Mutational analysis of a minibinder against a Lysobacter DUF2247 family protein

Target, a DUF2247 family protein from Lysobacter (possibly one domain of it): MTNRALDYEFVRSLVSLTWREAYWGYQHGLIRWEALKDLAGDKLVQGSEKAYEIELAGLSAVEAHESEGLAKQLADQEMPTEVGRDQQVWLFLVLADLYLRRNEVEDAFADIEVIYADFGYPEEIEGFVRFMPPSDGYEPLTHSHQENLQRSHRLWVQYLQAHGFDTGVDASD

Starting minibinder, 64 residues: MDLEELLEKFKEFIEYKMSKYKSDEIDEDEIFEKHAKAWIDNAKFVLDEEDTDKFKELVKELKK

Structure prediction before any mutation:
């Protein structure tokens, strides 16, 4: 992974995590224990009465080491999710986070290439991975470098918008 | 991106794709050739002409 932990306020603004999804993200370093605690708090505010959520929401910082086990218990109580669902949720979140920081990093498309490999070469984002051939009949050799980068940005925006992220950009352009 | 970097990315990609198809029911040569063709065609966008020709030859050498 890129080793950047995401802020829970960011995550909750985009998705409603299940415990299986949260546990997967924690195991892969995409969120910290504080996010597990905050998720538990959100479940209680929404009316949940699960004992493990009450315990997790109440952890102090010196008890942070207990958070993983509690999250695992909560995840194990959920029905198994469809294969690849956890990866798809976190792929979206990581790419949305990168999009917000794209002007602060050295090369956002190089970071996308790393994400592509780390998430098992997901086909749904191949259109904006610079070294992957287009599948839509687009011919990069007939366009300038800048035109090709603009297309990649548009496809990145289209992906994010399809998952519910508001980029503020009209992807049809 | 230079030739060495592109070749390494192809090797990682194809190794991953082949690991998904470790079954007698899958034609590994067909999968390899499909991806190799696509990456070679796209290399013209990423590399200069000399390095594109070298990439093509190196990818063909990976074929069994």
């Amino acid at each position: 992974m890129t080793n950047r932990a995401l802020d829970y306020e960011f995550v909750r603004s985009l998705v409603s995590l299940t415990w299986r999804e949260a546990y997967w993200g924690y195991q892969h370093g995409l969120i910290r224990w504080e996010a597990l605690k905050d998720l538990a708090g959100d479940k209680l505010v929404q009316g949940s009465e699960k004992a493990y959520e009450i315990e997790l929401a109440g952890l102090s910082a010196v008890e942070a080491h207990e958070s993983e086990g509690l999250a695992k218990q909560l995840a194990d109580q959920e029905m198994p999710t469809e294969v690849g669902r956890d990866q798809q949720v976190w792929l979206f979140l990581v790419l949305a986070d990168l999009y917000l920081r794209r002007n602060e990093v050295e090369d956002a498309f190089a970071d996308i290439e790393v994400i592509y490999a780390d998430f098992g070469y997901p086909e749904e984002i191949e259109g904006f991975v610079r070294f992957m051939p287009p599948s839509d009949g687009y011919e990069p050799l007939t366009h300038s470098h800048q035109e090709n980068l603009q297309r990649s940005h548009r496809l990145w925006v289209q992906y994010l918008q399809a998952h519910g992220f508001d980029t503020g950009v009209d992807a049809s352009d | 991106m230079d030739l060495e970097e592109l070749l390494e990315k192809f090797k990682e990609f194809i190794e991953y794709k082949m690991s998904k198809y470790k079954s007698d029911e899958i034609d590994e040569d067909e999968i390899f050739e499909k991806h190799a063709k696509a990456w070679i065609d796209n290399a013209k966008f990423v590399l200069d002409e000399e390095d594109t020709d070298k990439f093509k030859e190196l990818v063909k050498e990976l074929k069994k």

The site runs from target Glu113 to Asn148 and includes both helices and loops. Mutations are always in the binder, and residues numbered above 100 always belong to the target. All structures and outcomes come from computational prediction, and none is measured experimentally. The starting design, which has no reliable modelled pose, is the first lead.

The first variant, Lys17Trp in helix 1 with Asn42Val in helix 2, is predicted to bind worse than the start. Neither design docks convincingly, so contacts cannot explain the difference.

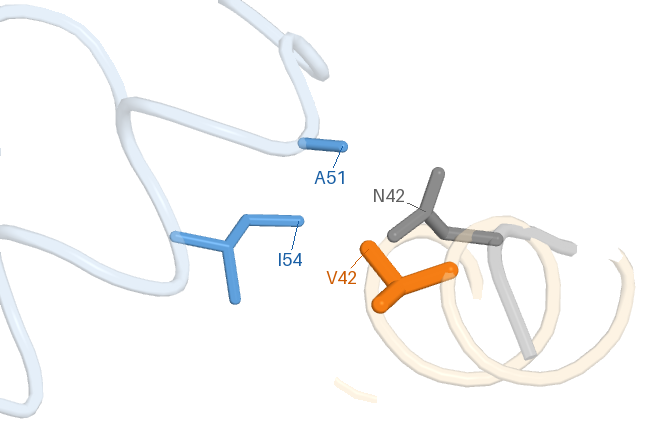
Asn42Val near target Ala51 and Ile54, with the old binder laid onto the new pose; close-ups show old side chains in gray, new ones in orange and target residues in blue. Dashes in these pictures mark polar contacts in a single prediction; a bond that most other predictions lack is treated as absent in the text.

Tyr16His with Lys17Glu is predicted to be neutral. Even with a charge reversed on helix 1, the placement remains uncertain, and the start stays the lead.

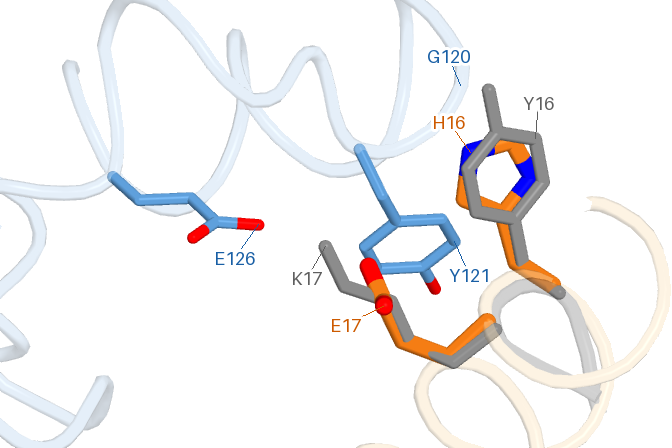
Tyr16His and Lys17Glu near target Gly120, Tyr121 and Glu126, with the old binder laid onto the new pose.

Tyr16Arg with Lys17Arg is predicted to be deleterious. The added positive charge brings no dependable pose from which to infer a cause.

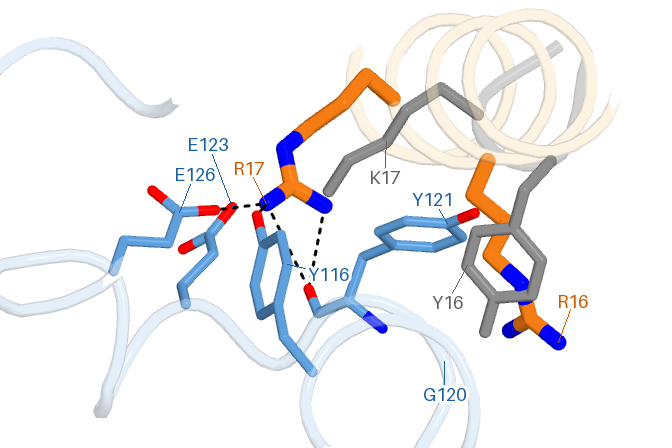
Tyr16Arg and Lys17Arg near target Tyr116, Tyr121, Glu123 and Glu126.

With Glu12Asp and Phe13Leu, both in helix 1, predicted affinity increases. A defined pose emerges, in which Leu13 rests against target Tyr116, Tyr121 and Met132 while Asp12 only grazes Tyr121. Leucine plausibly suits this aromatic and sulfur-containing patch, although neither mutation is tested alone. This variant becomes the current lead.

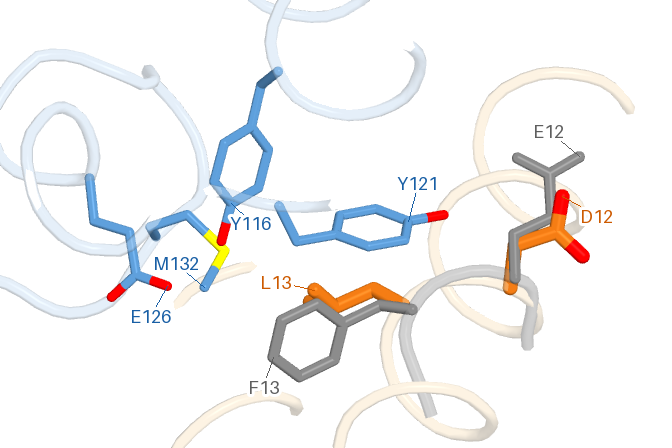
Glu12Asp and Phe13Leu near target Tyr116, Tyr121 and Met132.

Lys20Glu with Ala38Leu is predicted to be severely damaging. In the lead, Lys20 on helix 1 forms a salt bridge with target Glu123, and Ala38 on helix 2 sits against Pro133. The variant has no reliable pose. Repulsion between glutamates, crowding by leucine, or both could be responsible.

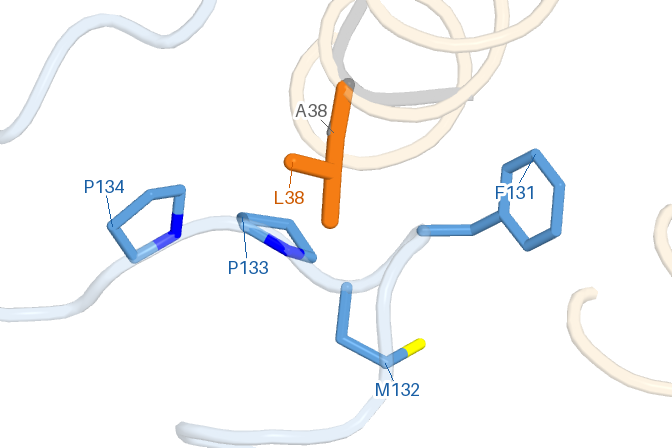
Ala38Leu near target Phe131, Met132 and Pro133, with the variant laid onto the earlier design's pose.

Trp39Phe with Asn42His, both in helix 2, is predicted to be strongly beneficial. Phe39 keeps the tryptophan's contact with target Phe131. His42 lies against Arg130 and Phe131, whereas Asn42 touched Phe131 and hydrogen-bonded to the Arg130 backbone. Binder Leu6 and Val46 leave Phe131, but Ala38 reaches Met132 and Phe45 reaches Pro140 and Leu141. The pair may seat helix 2 better along the target surface, and both mutations are carried forward.

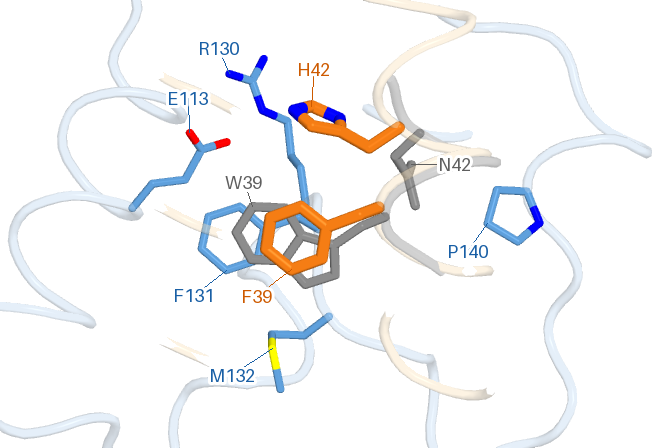
Trp39Phe and Asn42His near target Arg130, Phe131 and Met132.

The variant carrying Lys44Ile and Thr52Val is predicted to bind better. Position 44 on helix 2 contacts target Leu141 before and after, and nonpolar isoleucine is plausibly a better partner for it than lysine. Position 52 on helix 3 has no consistent target contact with either residue, though an indirect effect is possible. Both mutations join the current lead.

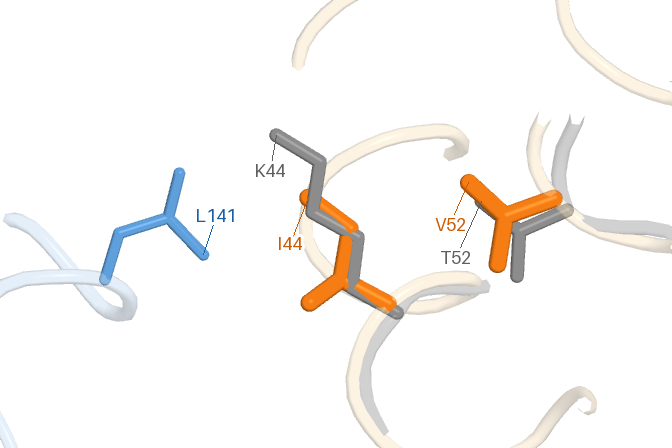
Lys44Ile and Thr52Val, with target Leu141.

Predicted affinity decreases sharply with Lys9Tyr and Asp12Tyr. The original helix 1 residues only brush the target, whereas Tyr9 presses on Phe131 and Tyr12 on Tyr121. Binder Met1, Leu6 and Phe39 also gain contacts, but His42 loses Arg130 and Phe45 loses Leu141. The added bulk may gain packing at the expense of helix 2's fit.

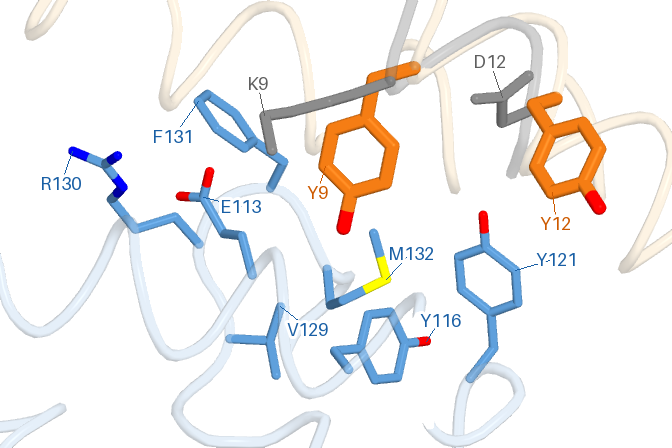
Lys9Tyr and Asp12Tyr near target Glu113, Tyr121 and Phe131.

Tyr16His with Phe45Asn is predicted to be very harmful. His16 still contacts target Tyr121, but Asn45 retains only His145 from the Pro140, Leu141 and His145 patch that phenylalanine covered. The salt bridge from Lys37 to Glu139 also disappears, although Lys9 gains one with Glu113. A small polar residue probably covers this patch poorly, but His16 may share the blame.

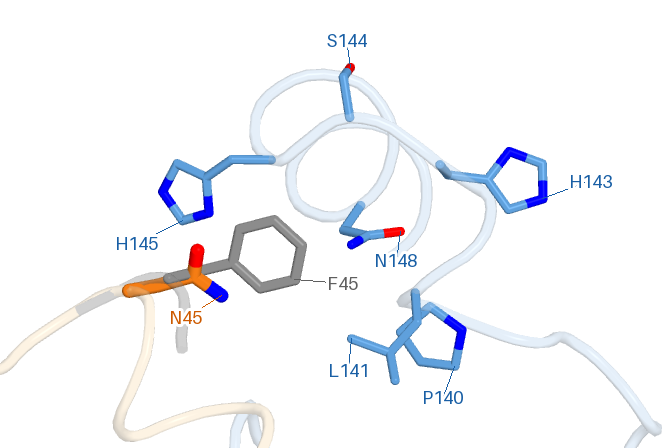
Phe45Asn near target Pro140, Leu141 and His145.

Ala38Ile with Phe39Gln is predicted to bind far worse. Ile38 keeps target Pro133 but loses Met132, and Gln39 trades packing on Phe131 for a hydrogen bond to its backbone. The binder shifts, breaking the salt bridges from Lys17 to Glu126 and Lys20 to Glu123, while Lys9 gains one with Glu113. Both the branched bulk at 38 and the polarity at 39 may fit this loop badly.

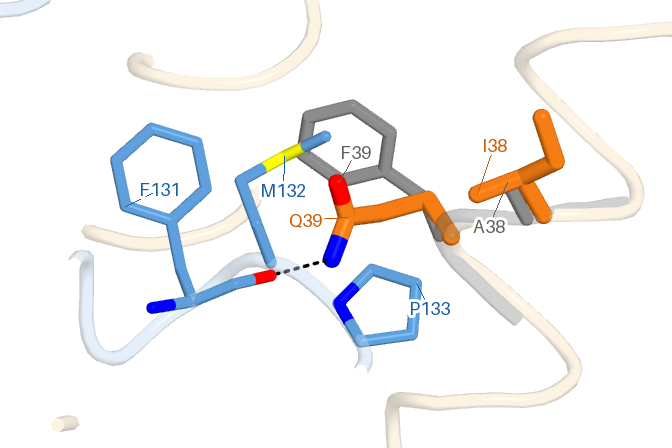
Ala38Ile and Phe39Gln near target Phe131, Met132 and Pro133, with the old binder laid onto the new pose.

Ala38Leu with Phe45Met likewise causes a large decrease in predicted affinity. Leu38 touches target Pro133 but no longer Met132, and Met45 keeps Pro140 and Leu141 but not His145. Lys17 and Lys20 again lose their salt bridges, and Lys34 leaves Pro133. This recurring pattern suggests that a large residue at 38 displaces the binder, although it always comes with a second mutation.

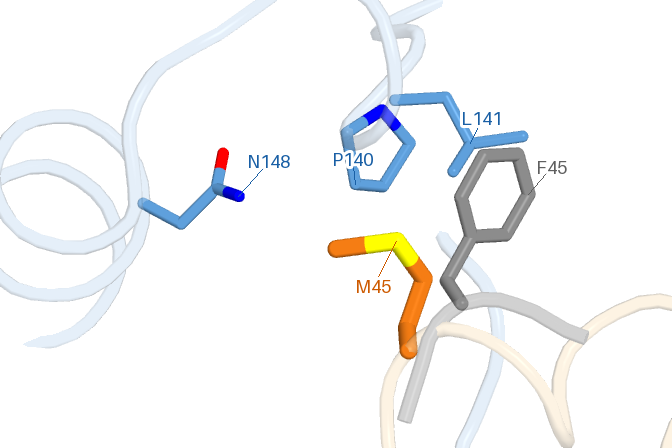
Phe45Met near target Pro140, Leu141 and Asn148, with the old binder laid onto the new pose.

Tyr16Phe with Lys34Phe is predicted to be tolerated, without a gain. Phe16 preserves the contact with target Tyr121, and Phe34 on helix 2 preserves that with Pro133. The tyrosine hydroxyl and the lysine charge appear dispensable in this combination. The current lead is unchanged.

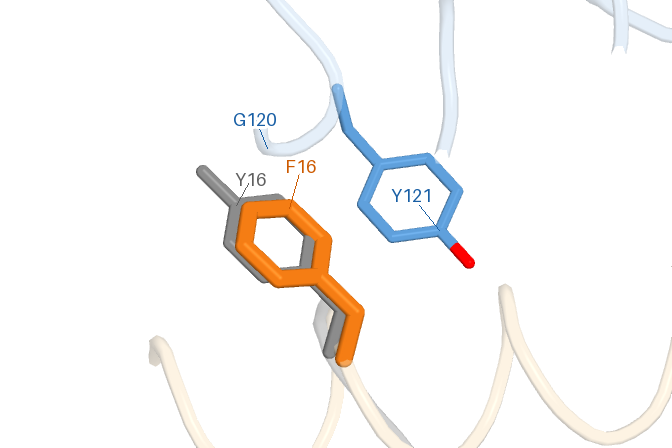
Tyr16Phe near target Gly120 and Tyr121.

Asp41Thr with His42Gly is predicted to be strongly deleterious. In the lead, Asp41 touches target Leu141 and sits close to the like-charged Glu139, while His42 lies against Arg130 and Phe131. The variant cannot be placed reliably. Any relief of repulsion is presumably outweighed, perhaps because glycine removes the histidine's packing and loosens helix 2.

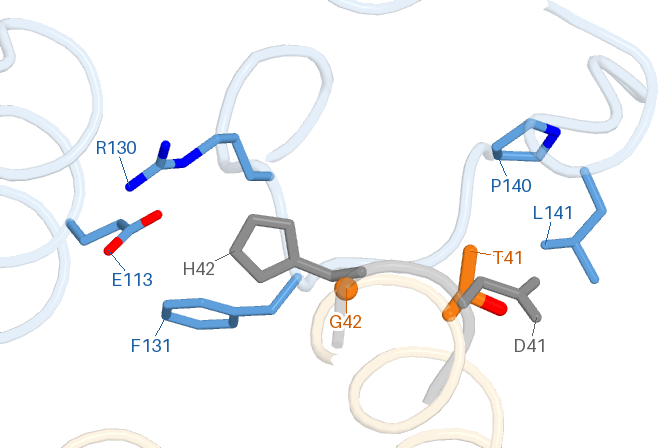
Asp41Thr and His42Gly near target Arg130, Phe131 and Leu141.

With Tyr16Arg and Lys34Glu, predicted affinity decreases. Arg16 stays against target Tyr121 and adds a hydrogen bond to the Gly120 backbone, Glu34 stays against Pro133, and Leu13 gains Tyr116. These contacts do not explain the loss.

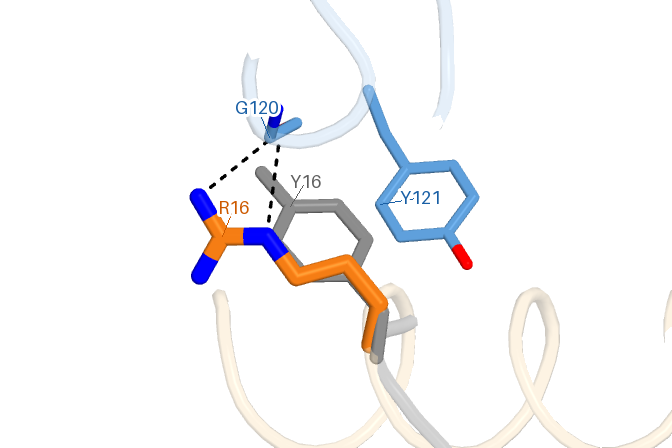
Tyr16Arg near target Gly120 and Tyr121.

Lys37His with Phe45Gln is predicted to be harmful. His37 loses the lysine's salt bridge with target Glu139 and finds no steady partner. Gln45 hydrogen-bonds to Asn148 instead of covering Pro140, Leu141 and His145. That bond, together with new contacts from Lys9 to Glu113 and Phe131, apparently fails to compensate.

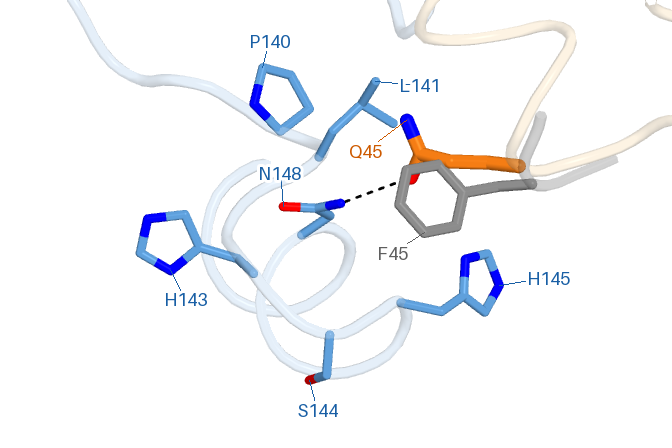
Phe45Gln near target Pro140, Leu141, His145 and Asn148.

Leu13Phe with Phe39Ile leaves predicted affinity about the same. Phe13 adds target Tyr116 and Phe131 to the leucine's contacts with Tyr121 and Met132, and Ile39 still meets Phe131. Lys9 gains a salt bridge as Lys17 loses one. Both positions seem to accept another hydrophobic residue, though opposing effects could cancel. The current lead is retained.

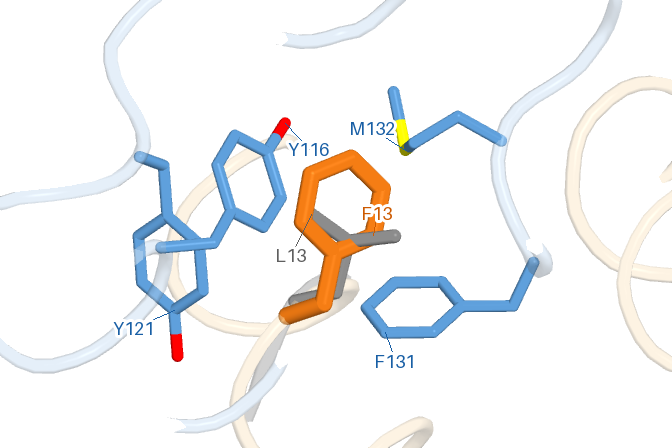
Leu13Phe near target Tyr116, Tyr121, Phe131 and Met132.

Glu25Gly with Ala38Gly is predicted to be advantageous. Position 25 lies in a loop and has no steady target contact in either form. Gly38 only skims target Phe131 and Pro133, whereas alanine packed against Met132 and Pro133. Meanwhile, Leu13 gains Tyr116 and Phe131, and Lys9 pairs with Glu113. Removing the methyl group may let the binder settle closer, though the loop mutation could also contribute. This variant becomes the current lead.

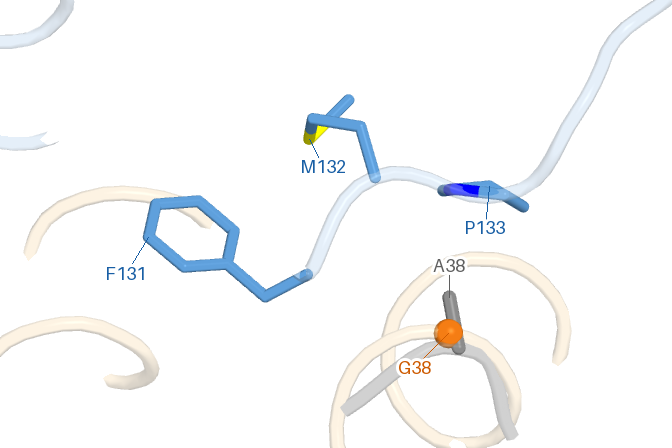
Ala38Gly near target Phe131, Met132 and Pro133.

Leu3Val with Leu7Phe is predicted to be harmless but brings no improvement. Neither helix 1 position consistently touches the target before or after, which fits the neutral outcome. The pair is not kept.

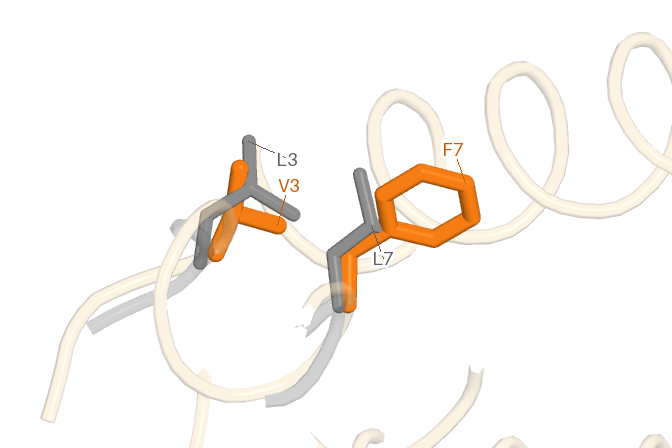
Leu3Val and Leu7Phe, with no target residue close enough to be drawn.

The best design overall carries Glu12Asp, Phe13Leu, Glu25Gly, Ala38Gly, Trp39Phe, Asn42His, Lys44Ile and Thr52Val. It has a confidently modelled interface and is predicted to bind far better than the start.

Final design: MDLEELLEKFKDLIEYKMSKYKSDGIDEDEIFEKHAKGFIDHAIFVLDEEDVDKFKELVKELKK

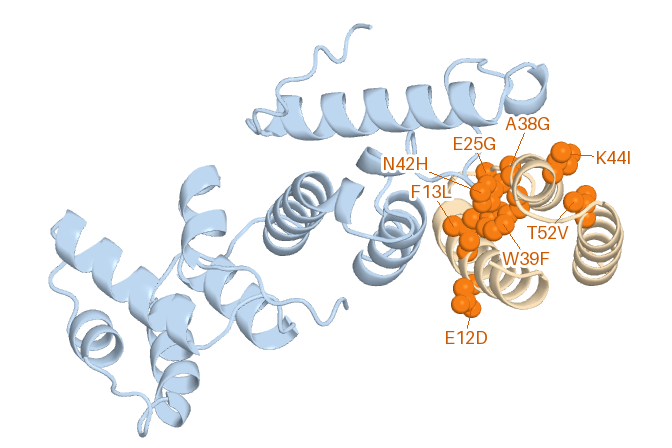
The final complex, with the target in pale blue, the binder in pale orange and side chains that differ from the start as orange spheres.

Because mutations come in pairs, preferences at single positions remain inferences. The predictions favor a hydrophobic center formed by binder helices 1 and 2. This means leucine or phenylalanine at 13 against target Tyr116, Tyr121, Phe131 and Met132, and an aromatic residue at 16 against Tyr121. Along the target's Arg130 to Pro133 loop, they favor glycine at 38, phenylalanine or isoleucine at 39, and histidine at 42. In the final model, Phe39 also forms a backbone-to-backbone hydrogen bond with Phe131, and Lys34 and His35 rest on Pro133. The neighboring patch suits isoleucine at 44 against Leu141 and phenylalanine at 45 across Pro140, Leu141 and His145.

Around this center, the modelled interface pairs binder Lys9, Lys17, Lys20 and Lys37 with target Glu113, Glu126, Glu123 and Glu139, respectively, and binder Tyr21 also hydrogen-bonds to Glu123. The predictions disfavor variants with bulk at 38, tyrosines at both 9 and 12, arginine at 16, glutamate at 20, glutamine at 39, glycine at 42, or a polar residue or methionine at 45. They favor preserving the fit of both helices over adding contacts that disturb it.